Variants of a minibinder against bacterial adenylate kinase

Adenylate kinase target: MNIILLGAPGSGKGTQAAFLIEQHGLTHLSTGDMLRAEIAADSDLGRQAKSIMESGALVSDDIVIAMIAARLSEKGALFDGFPRTIAQAEALDKLLAGRGSQIDRVIELQVDNEEIVKRMLARGRSDDNEETIRNRLAVFEAQTKPLIAYYETQGKLRSIDGSGELDAIRARIEAALA

Starting minibinder, 66 residues: EDEESYNEVIKYGKEFLKSKGSPELLKELEKNKPYYDSFPYDEDKNIIIITVDLPEGTLLFRVPKQ

A model of the two together, with the target as the first chain:
């Protein structure tokens, strides 16, 4: 079972990701963790990424897709932080289809912006202020809107109320996976 | 838990891109205000690596851990 988990900064996405990974035995695929692992292993992909980083260029989506491809197995995966664009989503769908699999569900964890601002201010990221937090939320929403529409047209999107008790949120997510 | 603040990430990213003479990427960083993640890179030297997702790909740069 392959799941994309979408959630704004401060939405509690990380906590819910941990539950899903443990409950369903999923491989956690995050772009940052994969990049770090490849660099630490001194793999061919890691050396490419390190060279690109030192030049101040961008790591291409092809490199990220190759890291994902190397980690796919019969275990399901939870995709965290990728895809974030339509081009990335199309590339991921193509990769999975070539392996006889697909994204099964896209979980959008919805939390009211006022609640997110309260949570992020309370967590003590002292350098962030309310204006900065609200700007990050606006950017997240604008960037994810096309992605949400892309998977919604495939019937894979499940929007979940991320408010309330952690156990209640987890139950709503599990019901959406059924 | 060892995450840098958004403001510091953007500041370091701007300084990094200026040092590489990348005015187009600098404009994209400012325009998009994108997501980032941070990870240990060299714990002995107290260095972390930042990844910033931009429309054309992922920007990586190293910063000293605060």
């Amino acid at each position: 079972m392959n799941i994309i988990l979408l959630g704004a900064p401060g939405s509690g996405k990380g906590t819910q990701a941990a539950f899903l990974i443990e409950q369903h035995g999923l491989t956690h695929l995050s772009t940052g963790d994969m990049l770090r692992a490849e660099i630490a292993a001194d793999s061919d992909l890691g050396r490419q990424a390190k060279s690109i980083m030192e030049s101040g260029a961008l790591v291409s989506d092809d490199i990220v897709i190759a890291m994902i491809a190397a980690r796919l197995s019969e275990k399901g995966a939870l995709f965290d932080g990728f895809p974030r664009t339509i081009a990335q989503a199309e590339a991921l769908d193509k990769l999975l289809a070539g392996r006889g699999s697909q994204i099964d569900r896209v979980i959008e964890l919805q939390v009211d912006n006022e609640e997110i601002v309260k949570r992020m201010l309370a967590r003590g990221r002292s350098d962030d202020n309310e204006e900065t937090i609200r700007n990050r939320l606006a950017v997240f929403e604008a960037q994810t809107k096309p992605l949400i529409a892309y998977y919604e047209t495939q019937g894979k999107l499940r929007s979940i109320d991320g408010s309330g008790e952690l156990d209640a949120i987890r139950a709503r997510i599990e019901a959406a996976l059924a | 838990e060892d995450e840098e603040s958004y403001n510091e990430v953007i500041k370091y990213g701007k300084e990094f891109l200026k040092s590489k003479g990348s005015p187009e990427l600098l404009k994209e960083l400012e325009k998009n205000k994108p997501y980032y993640d941070s990870f240990p890179y060299d714990e002995d030297k107290n260095i972390i690596i930042i990844t910033v997702d931009l429309p054309e790909g992922t920007l990586l740069f190293r910063v000293p851990k605060q």

The site on the target includes a largely nonpolar patch around L35, M53, L58 and V59, the backbone of E54 to G56, and a charged region containing R84, R125, D127 and R136. The starting binder pairs its strand 3 backbone with target V59 through T58, and places its N-terminus near target R125 and D127. All structures and outcomes here are computed, not measured. Each variant is built on and compared with the reference, the best design so far.

The first variant carries N7Q, F39Y and L60E, and predicted affinity decreases relative to the starting design. In the reference, binder N7 hydrogen bonds to the backbone of target D127, F39 rests on target G32, and L60 sits among target L35, M53 and V59. The variant cannot be placed reliably. A carboxylate in that nonpolar patch is a plausible cause, though the changes are not separated.

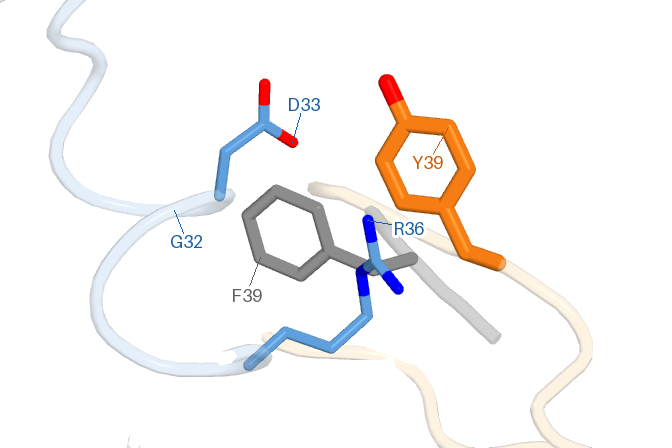
F39Y overlaid on the reference pose near target G32, D33 and R36, with the old side chain gray, the new one orange and target residues blue. Each close-up shows one of several predicted models, with close polar atoms joined by dashes; the text goes by what most predictions agree on, which may be fewer bonds.

It would seem that G57M leaves predicted affinity lower. Binder G57, on strand 3, only grazes target L58 and V59, and with methionine there is no dependable binding pose. The position may need glycine's small size or backbone freedom, since it directly precedes the pairing at T58.

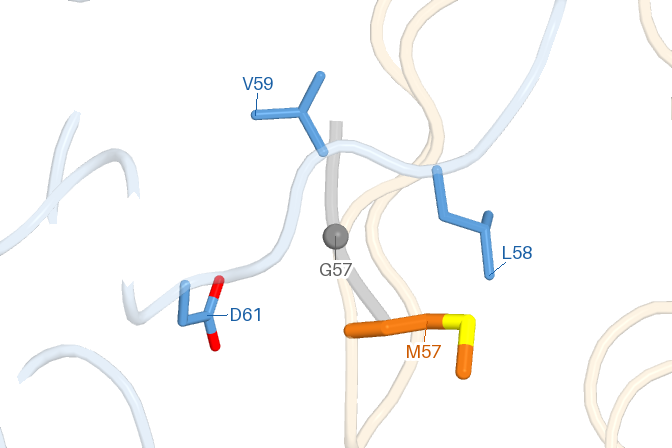
G57M beside target L58, V59 and D61.

Modeled next are Y6H, F16A and L60R, which together appear to impair binding. On helix 1, Y6 lies against target T132 and R136, and F16 covers target G56. The variant has no trustworthy pose. Smaller side chains could give up those contacts, and position 60 again brings a charge to a nonpolar patch, but no single change can be blamed.

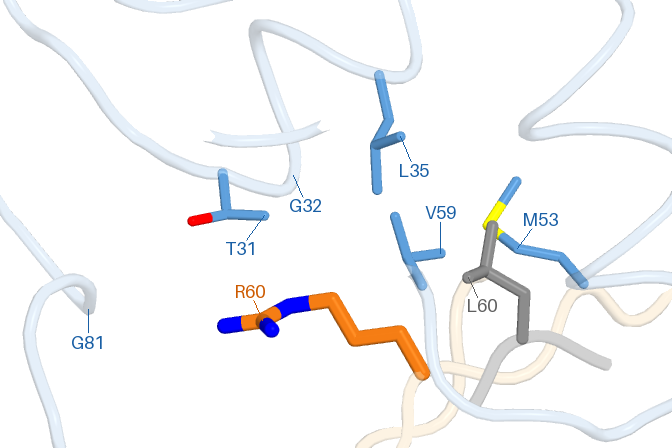
L60R among target residues including L35, M53 and V59.

With Y41F on the binder, predicted affinity matches the reference. Either ring at this loop position contacts target I39 and M53, suggesting that the hydroxyl adds little. The starting design remains the reference.

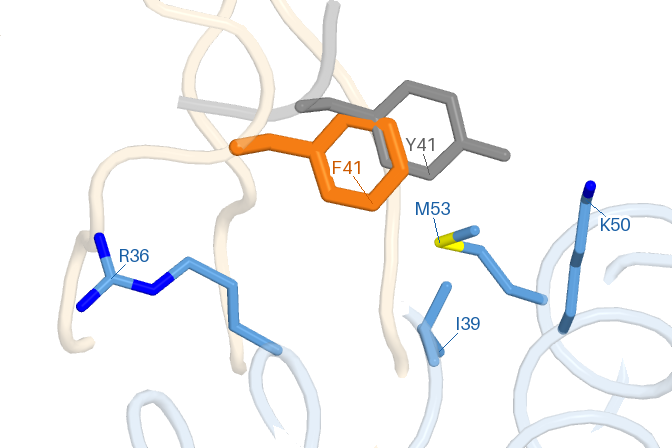
Y41F near target R36, I39, K50 and M53.

Y35D seems to leave computed affinity higher. The loop tyrosine lies against target P9, R84 and F140, whereas aspartate keeps the P9 contact and forms a salt bridge with target R136. Binder F39 also gains contact with target L35, and the L54 backbone hydrogen bonds to target R84. A small anion probably suits this arginine-flanked spot, and Y35D is carried forward.

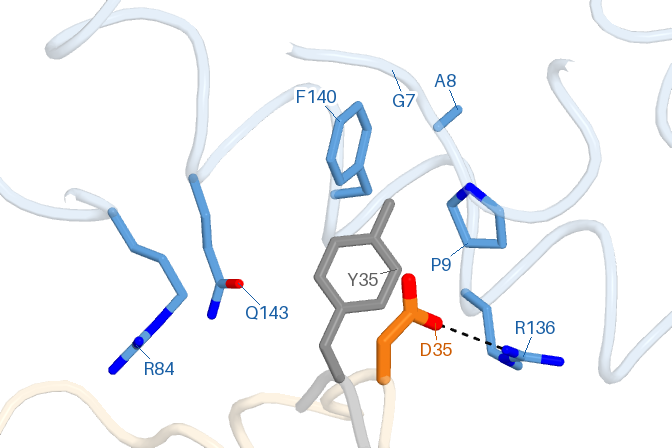
Y35D among target residues including P9, R84, R136 and F140.

The next model combines S22R, L25V and D53F, and binding is predicted to improve. Loop residue S22 scarcely reaches target G56, while arginine hydrogen bonds to the backbone and side chain of target S55 and lies along G56 and A57. V25, on helix 2, keeps the contact with target L58. F53, on strand 2, stays against target R84 without the salt bridge.

The pose shifts as well. Binder E3 and D37 form salt bridges with target R136 and R84 respectively, and L17 meets target G56, while F39 loses target L35 and R36 and L54 loses its hydrogen bond. Arginine's reach may contribute, but the gain belongs to the set, and all three changes enter the reference.

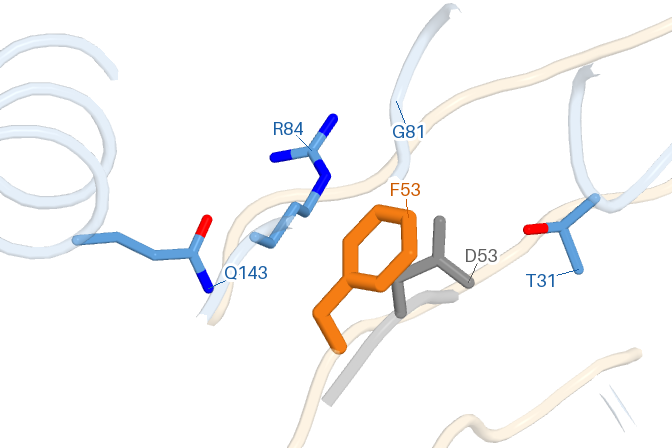
D53F near target T31, G81, R84 and Q143.

For the variant with F16Y, Y36R and D37L, predicted affinity falls sharply. In the reference, F16 contacts target E54 and G56, while on strand 1 Y36 brushes target R136 and D37 pairs with target R84. No reliable pose emerges. Removing an anion and adding a cation near two target arginines is likely unfavorable, though F16Y may share responsibility.

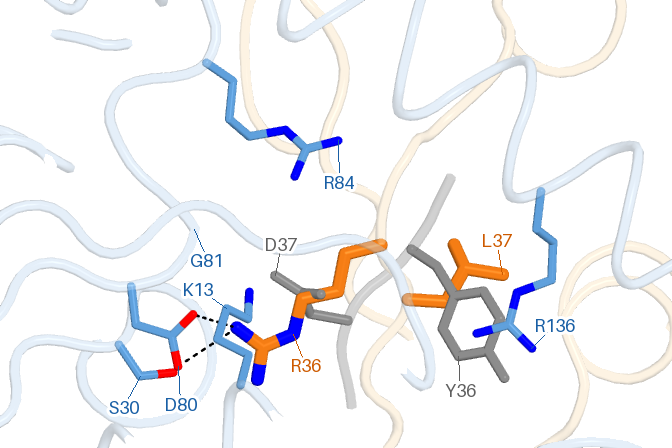
Y36R and D37L with target residues including K13, R84 and R136.

It would seem that E4F leaves predicted affinity much higher. In the N-terminal loop, E4 forms a salt bridge with target R125, which phenylalanine only skims. Elsewhere, binder K20, K33 and F39 gain contacts with target G56, V139 and L35 respectively, while E3, S5 and L17 lose theirs with target R136, D128 and G56. These contacts do not readily explain so large a gain. E4F joins the reference.

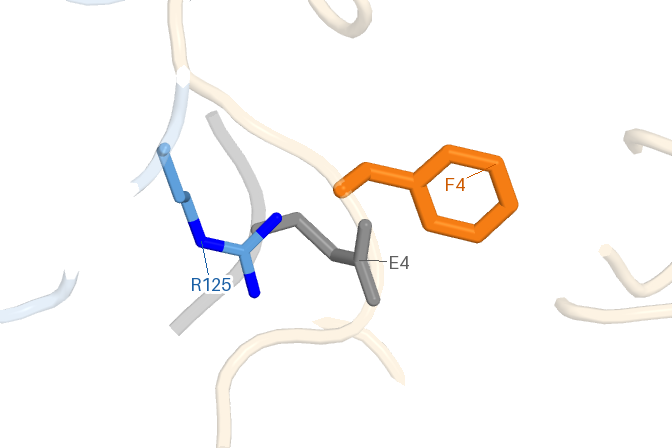
E4F beside target R125.

Modeled here is K20D, and it appears to impair binding severely. K20, on helix 1, hydrogen bonds to the backbone of target E54 and stretches across S55 and G56. Aspartate makes only a hydrogen bond to the target G56 backbone, and binder R22 loses a bond to target S55. The short acid probably lacks the reach, and it cannot donate to a carbonyl as lysine does.

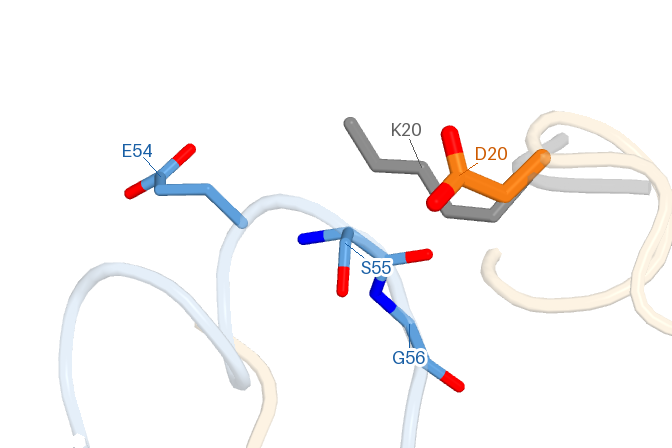
K20D near target E54, S55 and G56.

With R62I, computed affinity decreases relative to the reference. On strand 3, R62 leans on target M53 and forms a salt bridge with target E54, whereas isoleucine hardly reaches M53. Binder P40 and D42 also lose target R36, and F39 trades target L35 for D33. Arginine seems to supply both useful length and a complementary charge.

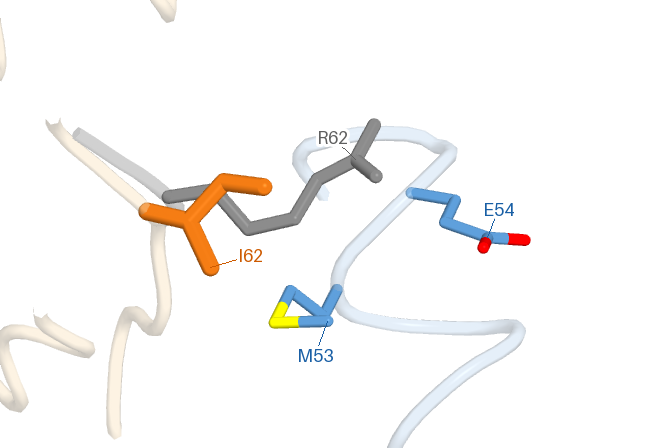
R62I beside target M53 and E54.

Together, K20T, D35W and D42E leave predicted affinity far lower. T20 retains only the contact with target S55. D35, which in the reference bridges to both target R84 and R136, becomes a ring against target A8, P9 and F140. Loop residue 42 keeps target A40 but loses its salt bridge with target R36. The lost polar contacts presumably outweigh the new packing, including binder L17 on target G56, though their shares are unknown.

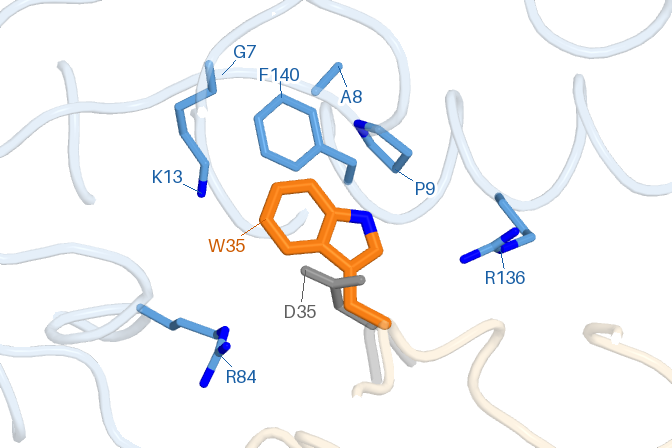
D35W among target residues including A8, P9, R84, R136 and F140.

The model of N7S suggests that binding is essentially unaffected. N7, on helix 1, touches target D127 and hydrogen bonds to its backbone, while serine makes no consistent contact. The binder E3 backbone also loses its bond to target R125. These interactions seem dispensable, and the reference keeps N7.

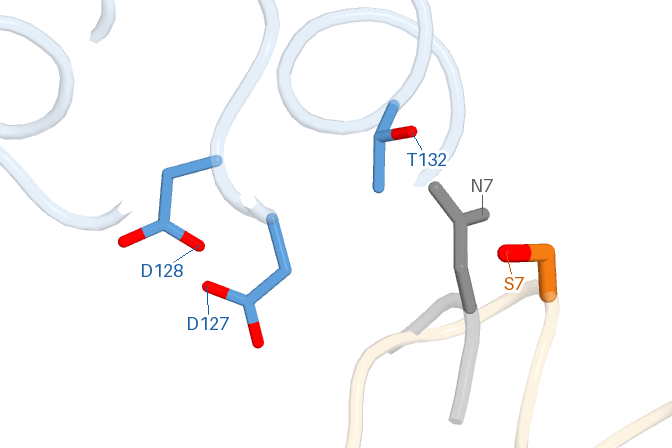
N7S near target D127, D128 and T132.

For E3D, predicted affinity is about level with the reference. Both loop residues hydrogen bond to target R125 through their backbone, which may be why side-chain length matters little. E3 stays.

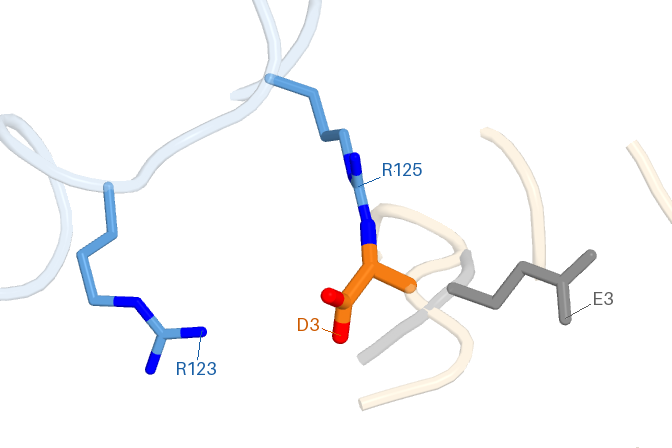
E3D near target R123 and R125.

K20L seems to leave modeled affinity lower. Leucine makes only glancing contact with target E54, S55 and G56, and the hydrogen bond to the E54 backbone disappears. As with aspartate and threonine, the result fits a need for a long side chain ending in a hydrogen bond donor.

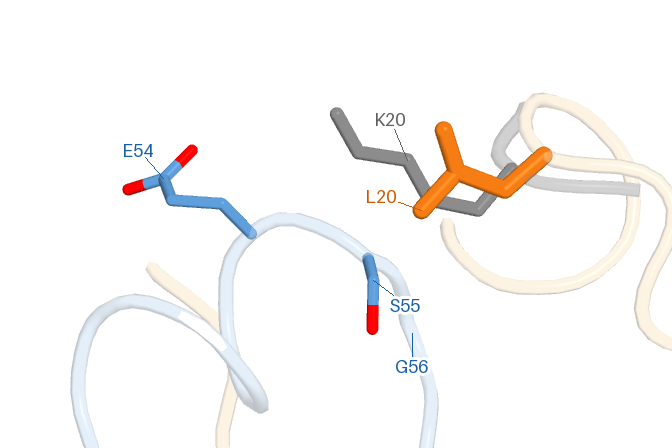
K20L beside target E54, S55 and G56.

What is modeled in this case is S5T, and it appears to weaken binding. In the N-terminal loop, threonine keeps serine's hydrogen bond to target D127 and adds packing against target R125, D127 and D128. However, binder D42 loses target R36 and A40, and E43 loses its salt bridge with target K50. The extra methyl may nudge the binder away from these distant partners.

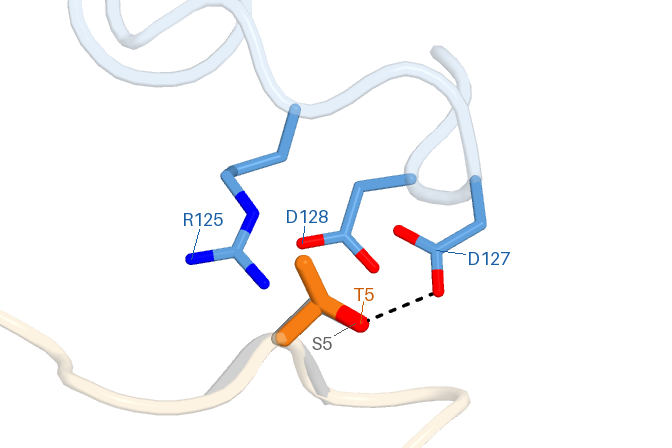
S5T near target R125, D127 and D128.

The best design carries E4F, S22R, L25V, Y35D and D53F, and is predicted to bind far better than the start.

Its sequence: EDEFSYNEVIKYGKEFLKSKGRPEVLKELEKNKPDYDSFPYDEDKNIIIITVFLPEGTLLFRVPKQ

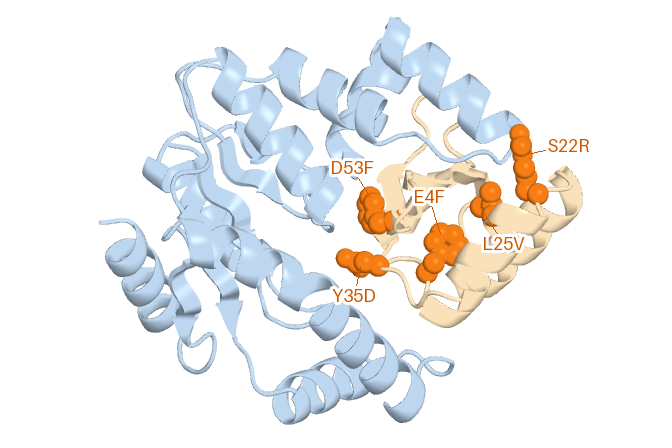
The final complex, with the target pale blue, the binder pale orange and side chains that differ from the start as orange spheres.

The predictions favor a nonpolar center, with binder L60 against target L35, M53 and V59, supported by F39 and I49 and by the backbone pairing of T58. Binder V25, L54 and L59 cover target L58, while the rings of Y6, F16 and F53 rest on target R136, G56 and R84 respectively. Around target E54 to G56, the favored side chains are long and basic: K20, R62 and, on evidence from a combined change, R22. Position 35 favors a small acid between target R84 and R136, and binder D42 and E43 add salt bridges to target R36 and K50. Phenylalanine is preferred to glutamate at position 4 for unclear reasons, and positions 3, 7 and 41 tolerate the conservative changes tried.

The predictions argue against shortening K20 or R62 and against adding bulk at G57 or S5. Less certainly, because these changes come in combinations, they also disfavor a charge at position 60 and a shift toward positive charge at positions 36 and 37.